User: The target is a tRNA-specific 2-thiouridylase from Eubacteriales, or possibly one domain of it.

Target sequence: MDGFNTFEKQDKVLLGLNSGSDAAAAMRILQQQGFAVQTFTAEHEVTPAGLLQLLADKAAELDCAFIATGHYARIEVDGEGLSHLLPAADTEADQSAALAGLPQEVLAKLVLPLGEFTKAEVAEMLADTAE

Starting minibinder, 91 residues long: SREGPKRRLTLGAKLVRASAVLSIRILRREGKPEHEELIEELKEVLELAEDLIEYIEENVSDDDPDEEYEFLKNIIDEEGVERIRRINRRR

The predicted pose of the binder on its target:
Amino acid sequence: MDGFNTFEKQDKVLLGLNSGSDAAAAMRILQQQGFAVQTFTAEHEVTPAGLLQLLADKAAELDCAFIATGHYARIEVDGEGLSHLLPAADTEADQSAALAGLPQEVLAKLVLPLGEFTKAEVAEMLADTAE
Amino acid sequence: SREGPKRRLTLGAKLVRASAVLSIRILRREGKPEHEELIEELKEVLELAEDLIEYIEENVSDDDPDEEYEFLKNIIDEEGVERIRRINRRR
């Protein structure tokens, strides 16, 4: 094993920055988890699902095993290995419907760090690190 | 920016839970037999995180002494966050 490709690919995530402060919170969570975070900003307006498709395409070019955004939704893997979108813990912030229709190859790479958190908790998280 | 100790501990434990789940997903997608021990260690961390979330919600108050906060934070940091990082480095 050359160590470089196996562990570095699995530790790399391409994070979309289009959601502003939510993306910043997602970045901090991913970094605390040990990910090497690479960033991407779409140059034009995109839907949430469109952003994720762009991220998936770009991640392949950058050898990132995962993609991420600061969207509020959850992903679970069922007993058959299929990934499913679930509503966020914060039902008022939930964006799972906007992410519907993504193919399995995109969902399987997707990490949504804010899915278990409310907007209030995310704001507290950022304030805590801001000193 | 007025978060209480209970909320900070809950956020920390939820972060550990999310990290353990993700790490298990990564190892399962690779499917290597030598990773089975790492998956079992991550399941222990996942169980700890779930127990901590439940314990904190049921038993922790923002009025608790600082020593109780620091005790729980240290468990989250050392048995959660740092343990997952060590497991991932052995991968």

What is the site like?

Reply: The target offers hydrophobic side chains such as Ile29, Phe66, Val111 and Met125, the polar pair Gln32 and Gln33, and the acidic Asp11, Glu116, Glu121 and Glu124. The binder meets this surface mainly through helix 1, with further contacts from helix 3 and both ends of the chain. All structures and binding outcomes here come from computation, not measurement.

User: In the first round, how would V81A/R85E change the binder's engagement with the target?

Reply: Predicted engagement stays about the same. Both replacements sit in helix 3. Binder position 81 only grazes target Gln32 as either valine or alanine. Binder Arg85 rests against Gln32 and hydrogen-bonds to its backbone, whereas glutamate hardly reaches it, so that bond appears dispensable. The parent sequence, meaning the best design so far, remains the starting one.

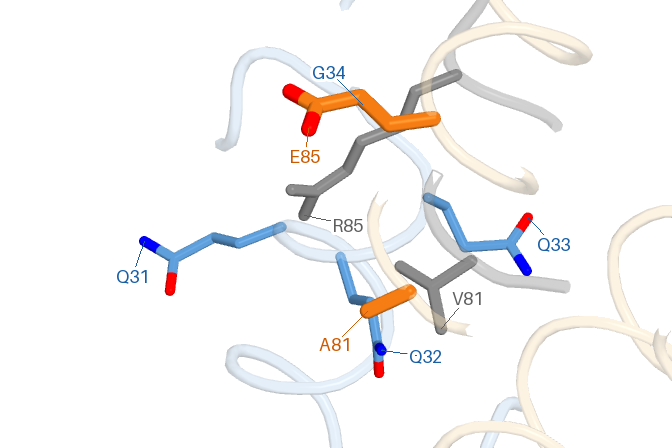
V81A/R85E near target Gln32 and Gln33, with old side chains gray, new ones orange and target residues blue. Here and below, any dashes link polar atoms that lie close in one sampled model; only those that persist from model to model count as bonds in the text.

User: Would the N88T variant be preferred over the parent sequence?

Reply: No, neither is predicted to bind better. Binder Asn88, in helix 3, only brushes target Phe7 and Gln33, and threonine makes no lasting contact. There seems to be little to lose here, and asparagine stays.

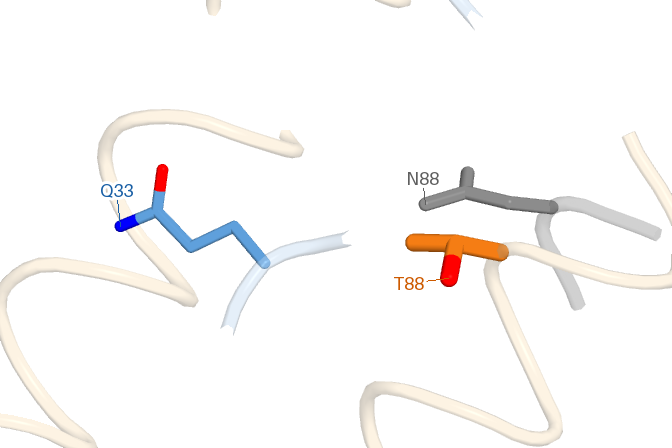
N88T beside target Gln33.

User: Predict the consequence of R90F for target engagement.

Reply: Probably no change. Binder Arg90, late in helix 3, skims target Phe7. Two aromatic rings could stack in principle, but the new phenylalanine finds no stable partner on the target and is not kept.

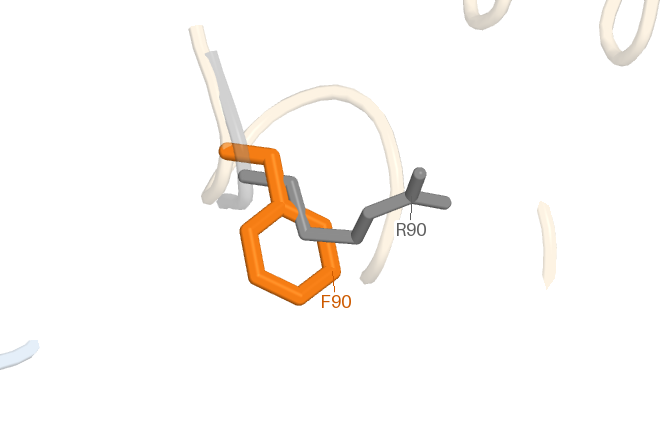
R90F, with the old binder overlaid on the new pose and no target residue near enough to draw.

User: Could L15N weaken the interaction?

Reply: Unlikely; it is predicted to stay similar. Binder Leu15, in helix 1, lies against target Ile29 and Gln32. Asparagine trades this packing for a hydrogen bond to Gln32. The pose shifts, and binder Ser19 loses its backbone hydrogen bond with target Gln33. The new polar contact may offset those losses, but the parent sequence stands.

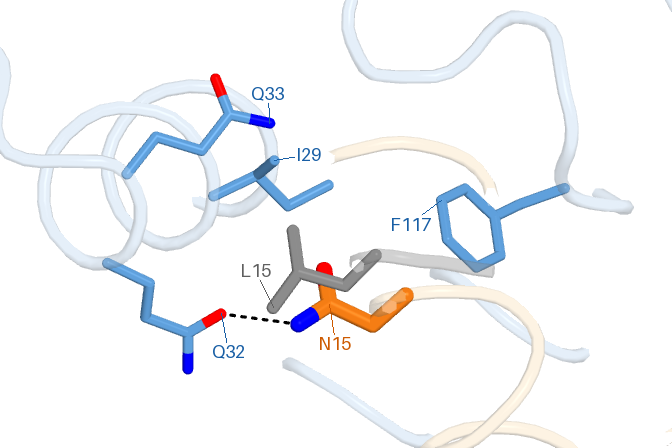
L15N among target Ile29, Gln32, Gln33 and Phe117.

User: How would R85H change engagement?

Reply: It leaves modelled engagement essentially unchanged. Histidine preserves the hydrogen bond from binder position 85 to the backbone of target Gln32 but gives up arginine's packing. Together with the earlier glutamate variant, this suggests a tolerant position. The binder keeps Arg85.

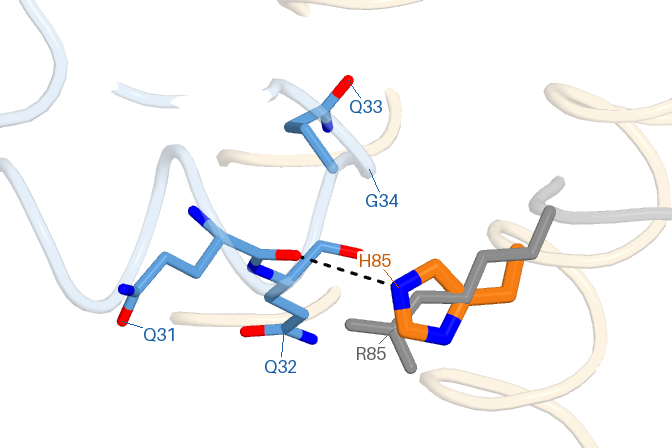
R85H beside the target stretch from Gln31 to Gly34.

User: Would R90Y be preferred over the parent sequence?

Reply: No, the predictions put them about level. Like phenylalanine, tyrosine loses arginine's faint contact with target Phe7, and its hydroxyl brings no steady interaction in return. Binder position 90 looks peripheral and remains arginine.

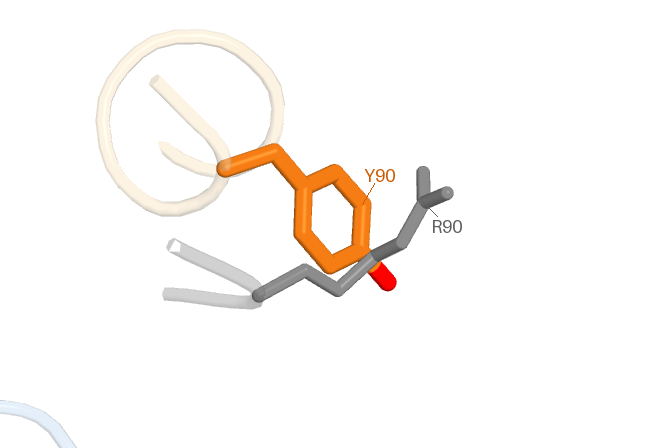
R90Y, with no target residue close enough to show.

User: What is the predicted consequence of R29L?

Reply: Probably no change in engagement. Binder Arg29, in helix 1, hydrogen-bonds to the backbone of target Ala108. Leucine's side chain cannot do that, but it settles against target Phe66 and Ala108, while binder Arg25 gains a hydrogen bond to the backbone of target Leu107. The exchange appears even and is not carried forward.

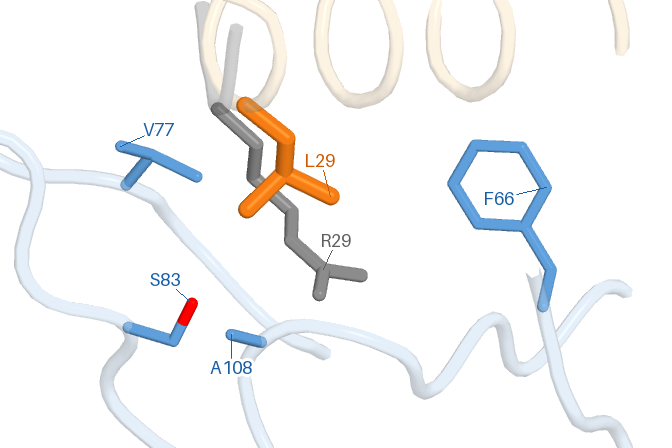
R29L near target Phe66, Val77 and Ala108, with the old binder overlaid on the new pose.

User: Could L15Y/V21K weaken the interaction?

Reply: Unlikely; it is predicted to strengthen it greatly. Both positions lie in helix 1. Binder Val21 has no consistent target contact, whereas the longer, positively charged lysine lies along target Glu116 and forms a salt bridge with it. Binder Tyr15 retains leucine's packing against target Gln32 but not Ile29. The pose shifts, and the backbone hydrogen bond between binder Ser19 and target Gln33 disappears.

The new charge pair is a plausible source of the gain, but neither replacement is tried alone, so the credit cannot be divided. Both enter the parent sequence.

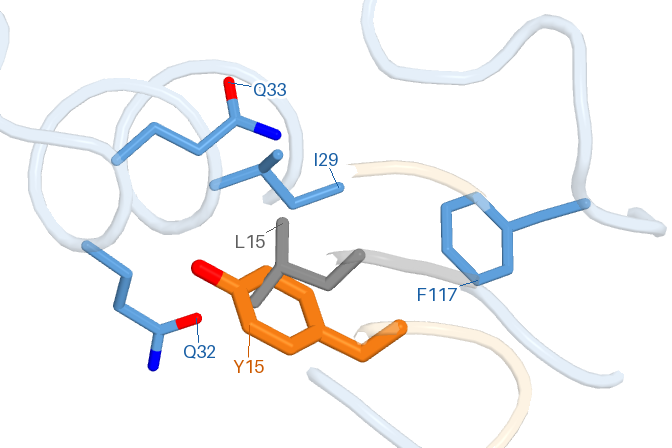
L15Y among target Ile29, Gln32, Gln33 and Phe117.

User: How would R25K change engagement?

Reply: It weakens predicted engagement. Binder Arg25, in helix 1, stretches across target Ile75 and Val77 and hydrogen-bonds to the backbone of target Leu110. Lysine keeps only the Ile75 contact. Since both side chains are positive, the difference probably lies in arginine's reach and its flat guanidinium group, which can both pack and donate hydrogen bonds.

Binder Tyr15 gains contact with target Ile29, and binder Ser19 and Asn88 gain hydrogen bonds with target Gln33, but these apparently do not compensate. Arginine stays.

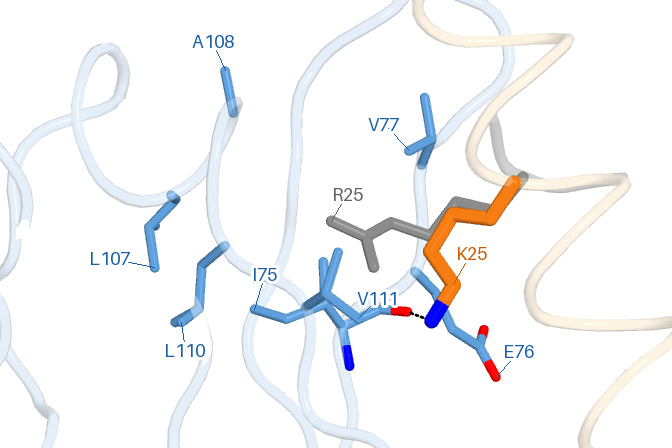
R25K near target Ile75, Val77 and Leu110.

User: Would the R29W/R89Y variant be preferred over the parent sequence?

Reply: No, they are expected to bind similarly. In the current parent sequence, binder Arg29 touches target Phe66 and hydrogen-bonds to the backbone of target Ala108, while tryptophan simply leans on Ala108. Binder position 89, in helix 3, has only a glancing contact with target Thr6 either way. Neither replacement is adopted.

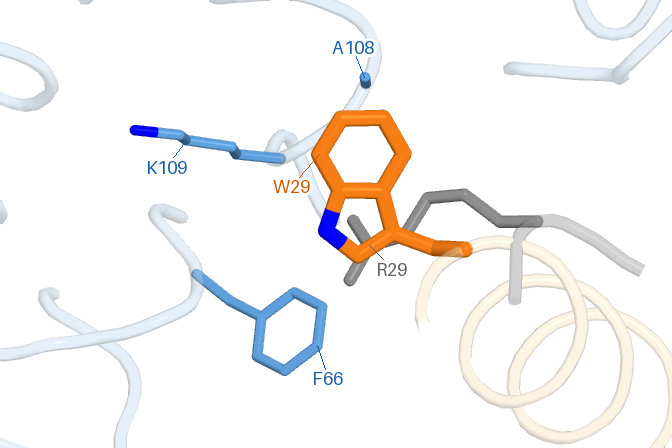
R29W beside target Phe66, Ala108 and Lys109.

User: Predict the consequence of R91M.

Reply: Predicted engagement is weaker. Arg91, the binder's last residue, forms a salt bridge with target Asp11. Methionine is long but uncharged and scarcely meets that aspartate. The charge pair likely helps secure the binder's tail, and arginine is retained.

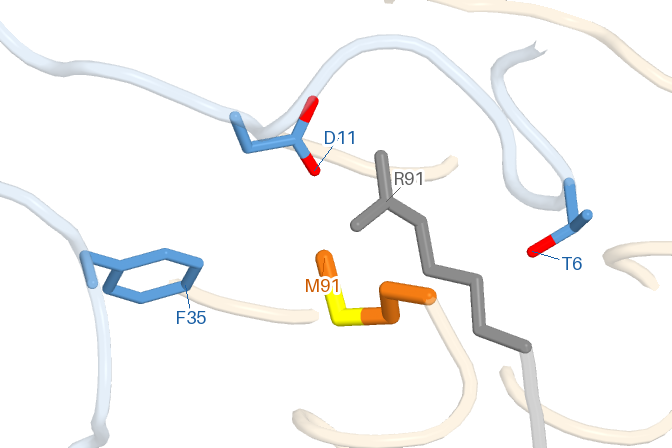
R91M near target Thr6, Asp11 and Phe35.

User: Could R7H weaken the interaction?

Reply: Unlikely; the modelled interaction stays similar. Binder Arg7, in helix 1, makes a salt bridge with target Glu124, and histidine packs against that residue instead. Packing seems able to stand in for this particular charge pair. The parent sequence is unchanged.

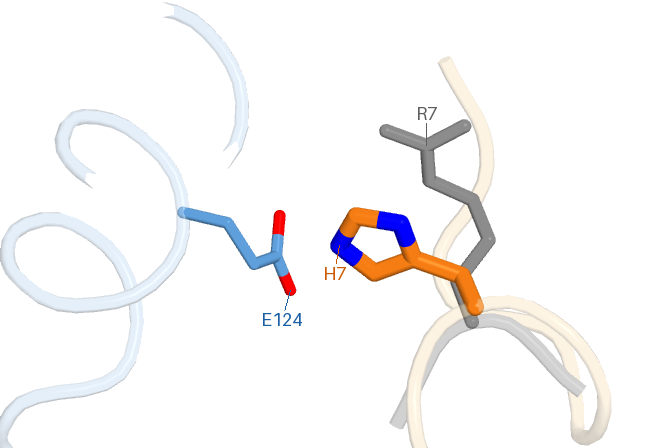
R7H beside target Glu124.

User: How would R7M change engagement?

Reply: It strengthens predicted engagement. The salt bridge to target Glu124 goes, and binder Met7 lies against both Glu121 and Glu124 on the target helix. Glutamate has a hydrocarbon stem beneath its charged tip, and flexible methionine may fit along those stems.

Elsewhere, binder Tyr15 and Leu22 gain packing with target Gln33 and Phe35, respectively, and binder Arg25 adds a hydrogen bond to the backbone of target Ala108. Binder Ala18 loses contact with target Phe117, and binder Ser19 loses a hydrogen bond to Gln33. The benefit may therefore be spread across the interface. R7M joins the parent sequence.

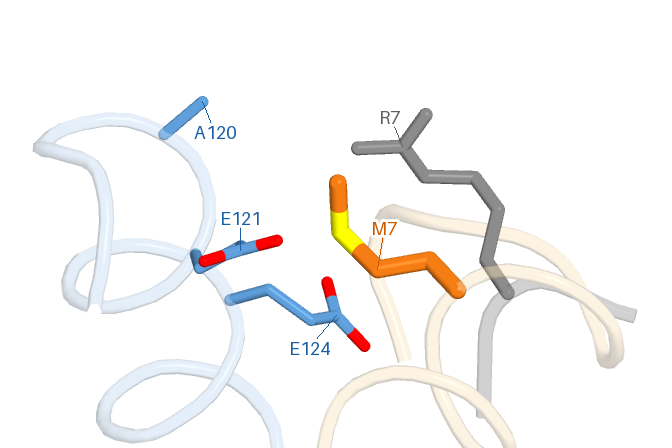
R7M near target Ala120, Glu121 and Glu124.

User: Would L11I be preferred over the parent sequence?

Reply: Yes, it is predicted to bind better. Binder Leu11, in helix 1, contacts target Phe117, Glu121, Glu124 and Met125, and isoleucine keeps all but Phe117. Binder Lys14 gains a hydrogen bond to the backbone of target Glu116, binder Ser19 regains its bond to target Gln33, and binder Ala18 loses its packing against Glu116.

The contacts at position 11 do not explain the gain by themselves. Isoleucine branches closer to the backbone and may seat the helix a little differently. L11I is carried forward.

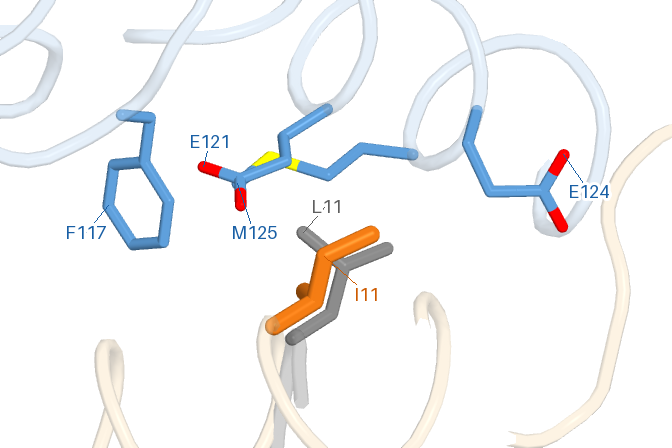
L11I among target Phe117, Glu121, Glu124 and Met125.

User: What consequence is predicted for R2N?

Reply: Probably none for engagement. Arg2, in the binder's opening loop, makes a backbone hydrogen bond with target Glu124 and rests on target Ala127. Asparagine only brushes Glu124, which suggests that those contacts contribute little. The replacement is not kept.

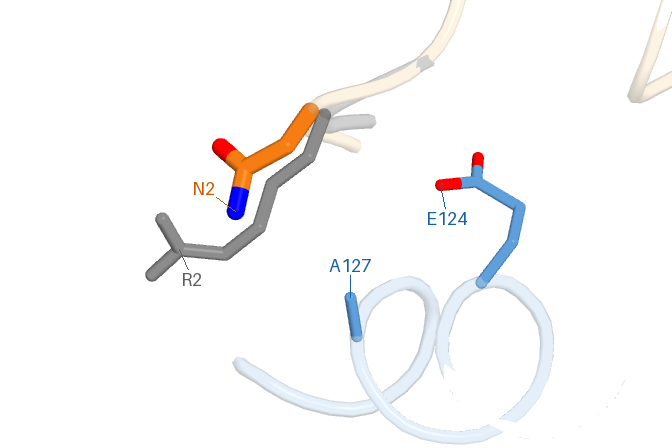
R2N near target Glu124 and Ala127.

User: Could M7L weaken the interaction?

Reply: Unlikely; it is expected to stay similar. Binder Met7 now spans target Ala120, Glu121 and Glu124, while leucine reaches only Glu124. That smaller footprint has no clear cost, so breadth of packing cannot fully explain methionine's earlier advantage over arginine. Methionine stays.

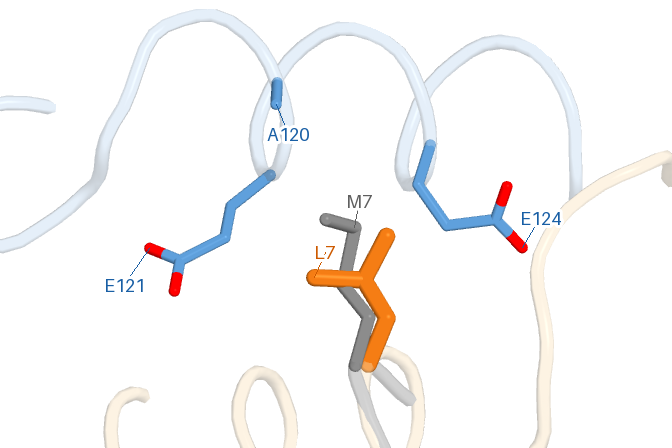
M7L beside target Ala120, Glu121 and Glu124.

User: Which design is best overall?

Reply: The one carrying R7M/L11I/L15Y/V21K. It is predicted to engage the target far better than the starting binder, and its interface is modelled with confidence.

Final sequence: SREGPKMRLTIGAKYVRASAKLSIRILRREGKPEHEELIEELKEVLELAEDLIEYIEENVSDDDPDEEYEFLKNIIDEEGVERIRRINRRR

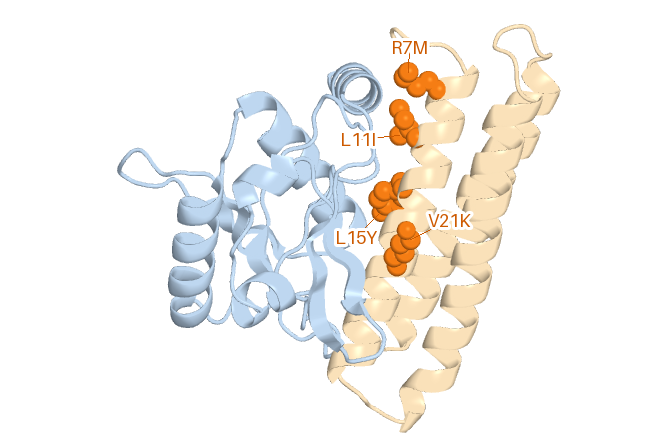
The whole final complex, with the target pale blue, the binder pale orange and the side chains that differ from the start as orange spheres.

User: What does this target want from a binder?

Reply: The predictions favor an interface carried by helix 1, combining nonpolar packing with well-placed positive charges. Against the target helix bearing Glu121, Glu124 and Met125, they favor methionine or leucine at binder position 7 and isoleucine at 11. They favor binder Tyr15 and Lys21 as a pair, with the ring against target Gln32 and Gln33 and the charge at target Glu116.

Binder position 25 does better with arginine, which in the final model covers target Ile75 and Val77 and bonds to the backbone of target Leu107, Ala108 and Leu110. At the tail, binder Arg91 pairs with target Asp11. Binder Lys14 and Arg17 also form salt bridges, and binder Leu22 and Ile26 cover hydrophobic patches, though no round tests them.

The changes to avoid are shortening binder Arg25 to lysine and exchanging binder Arg91 for an uncharged residue such as methionine. The replacements tried at binder positions 2, 29, 81, 85, 88, 89 and 90 make little predicted difference.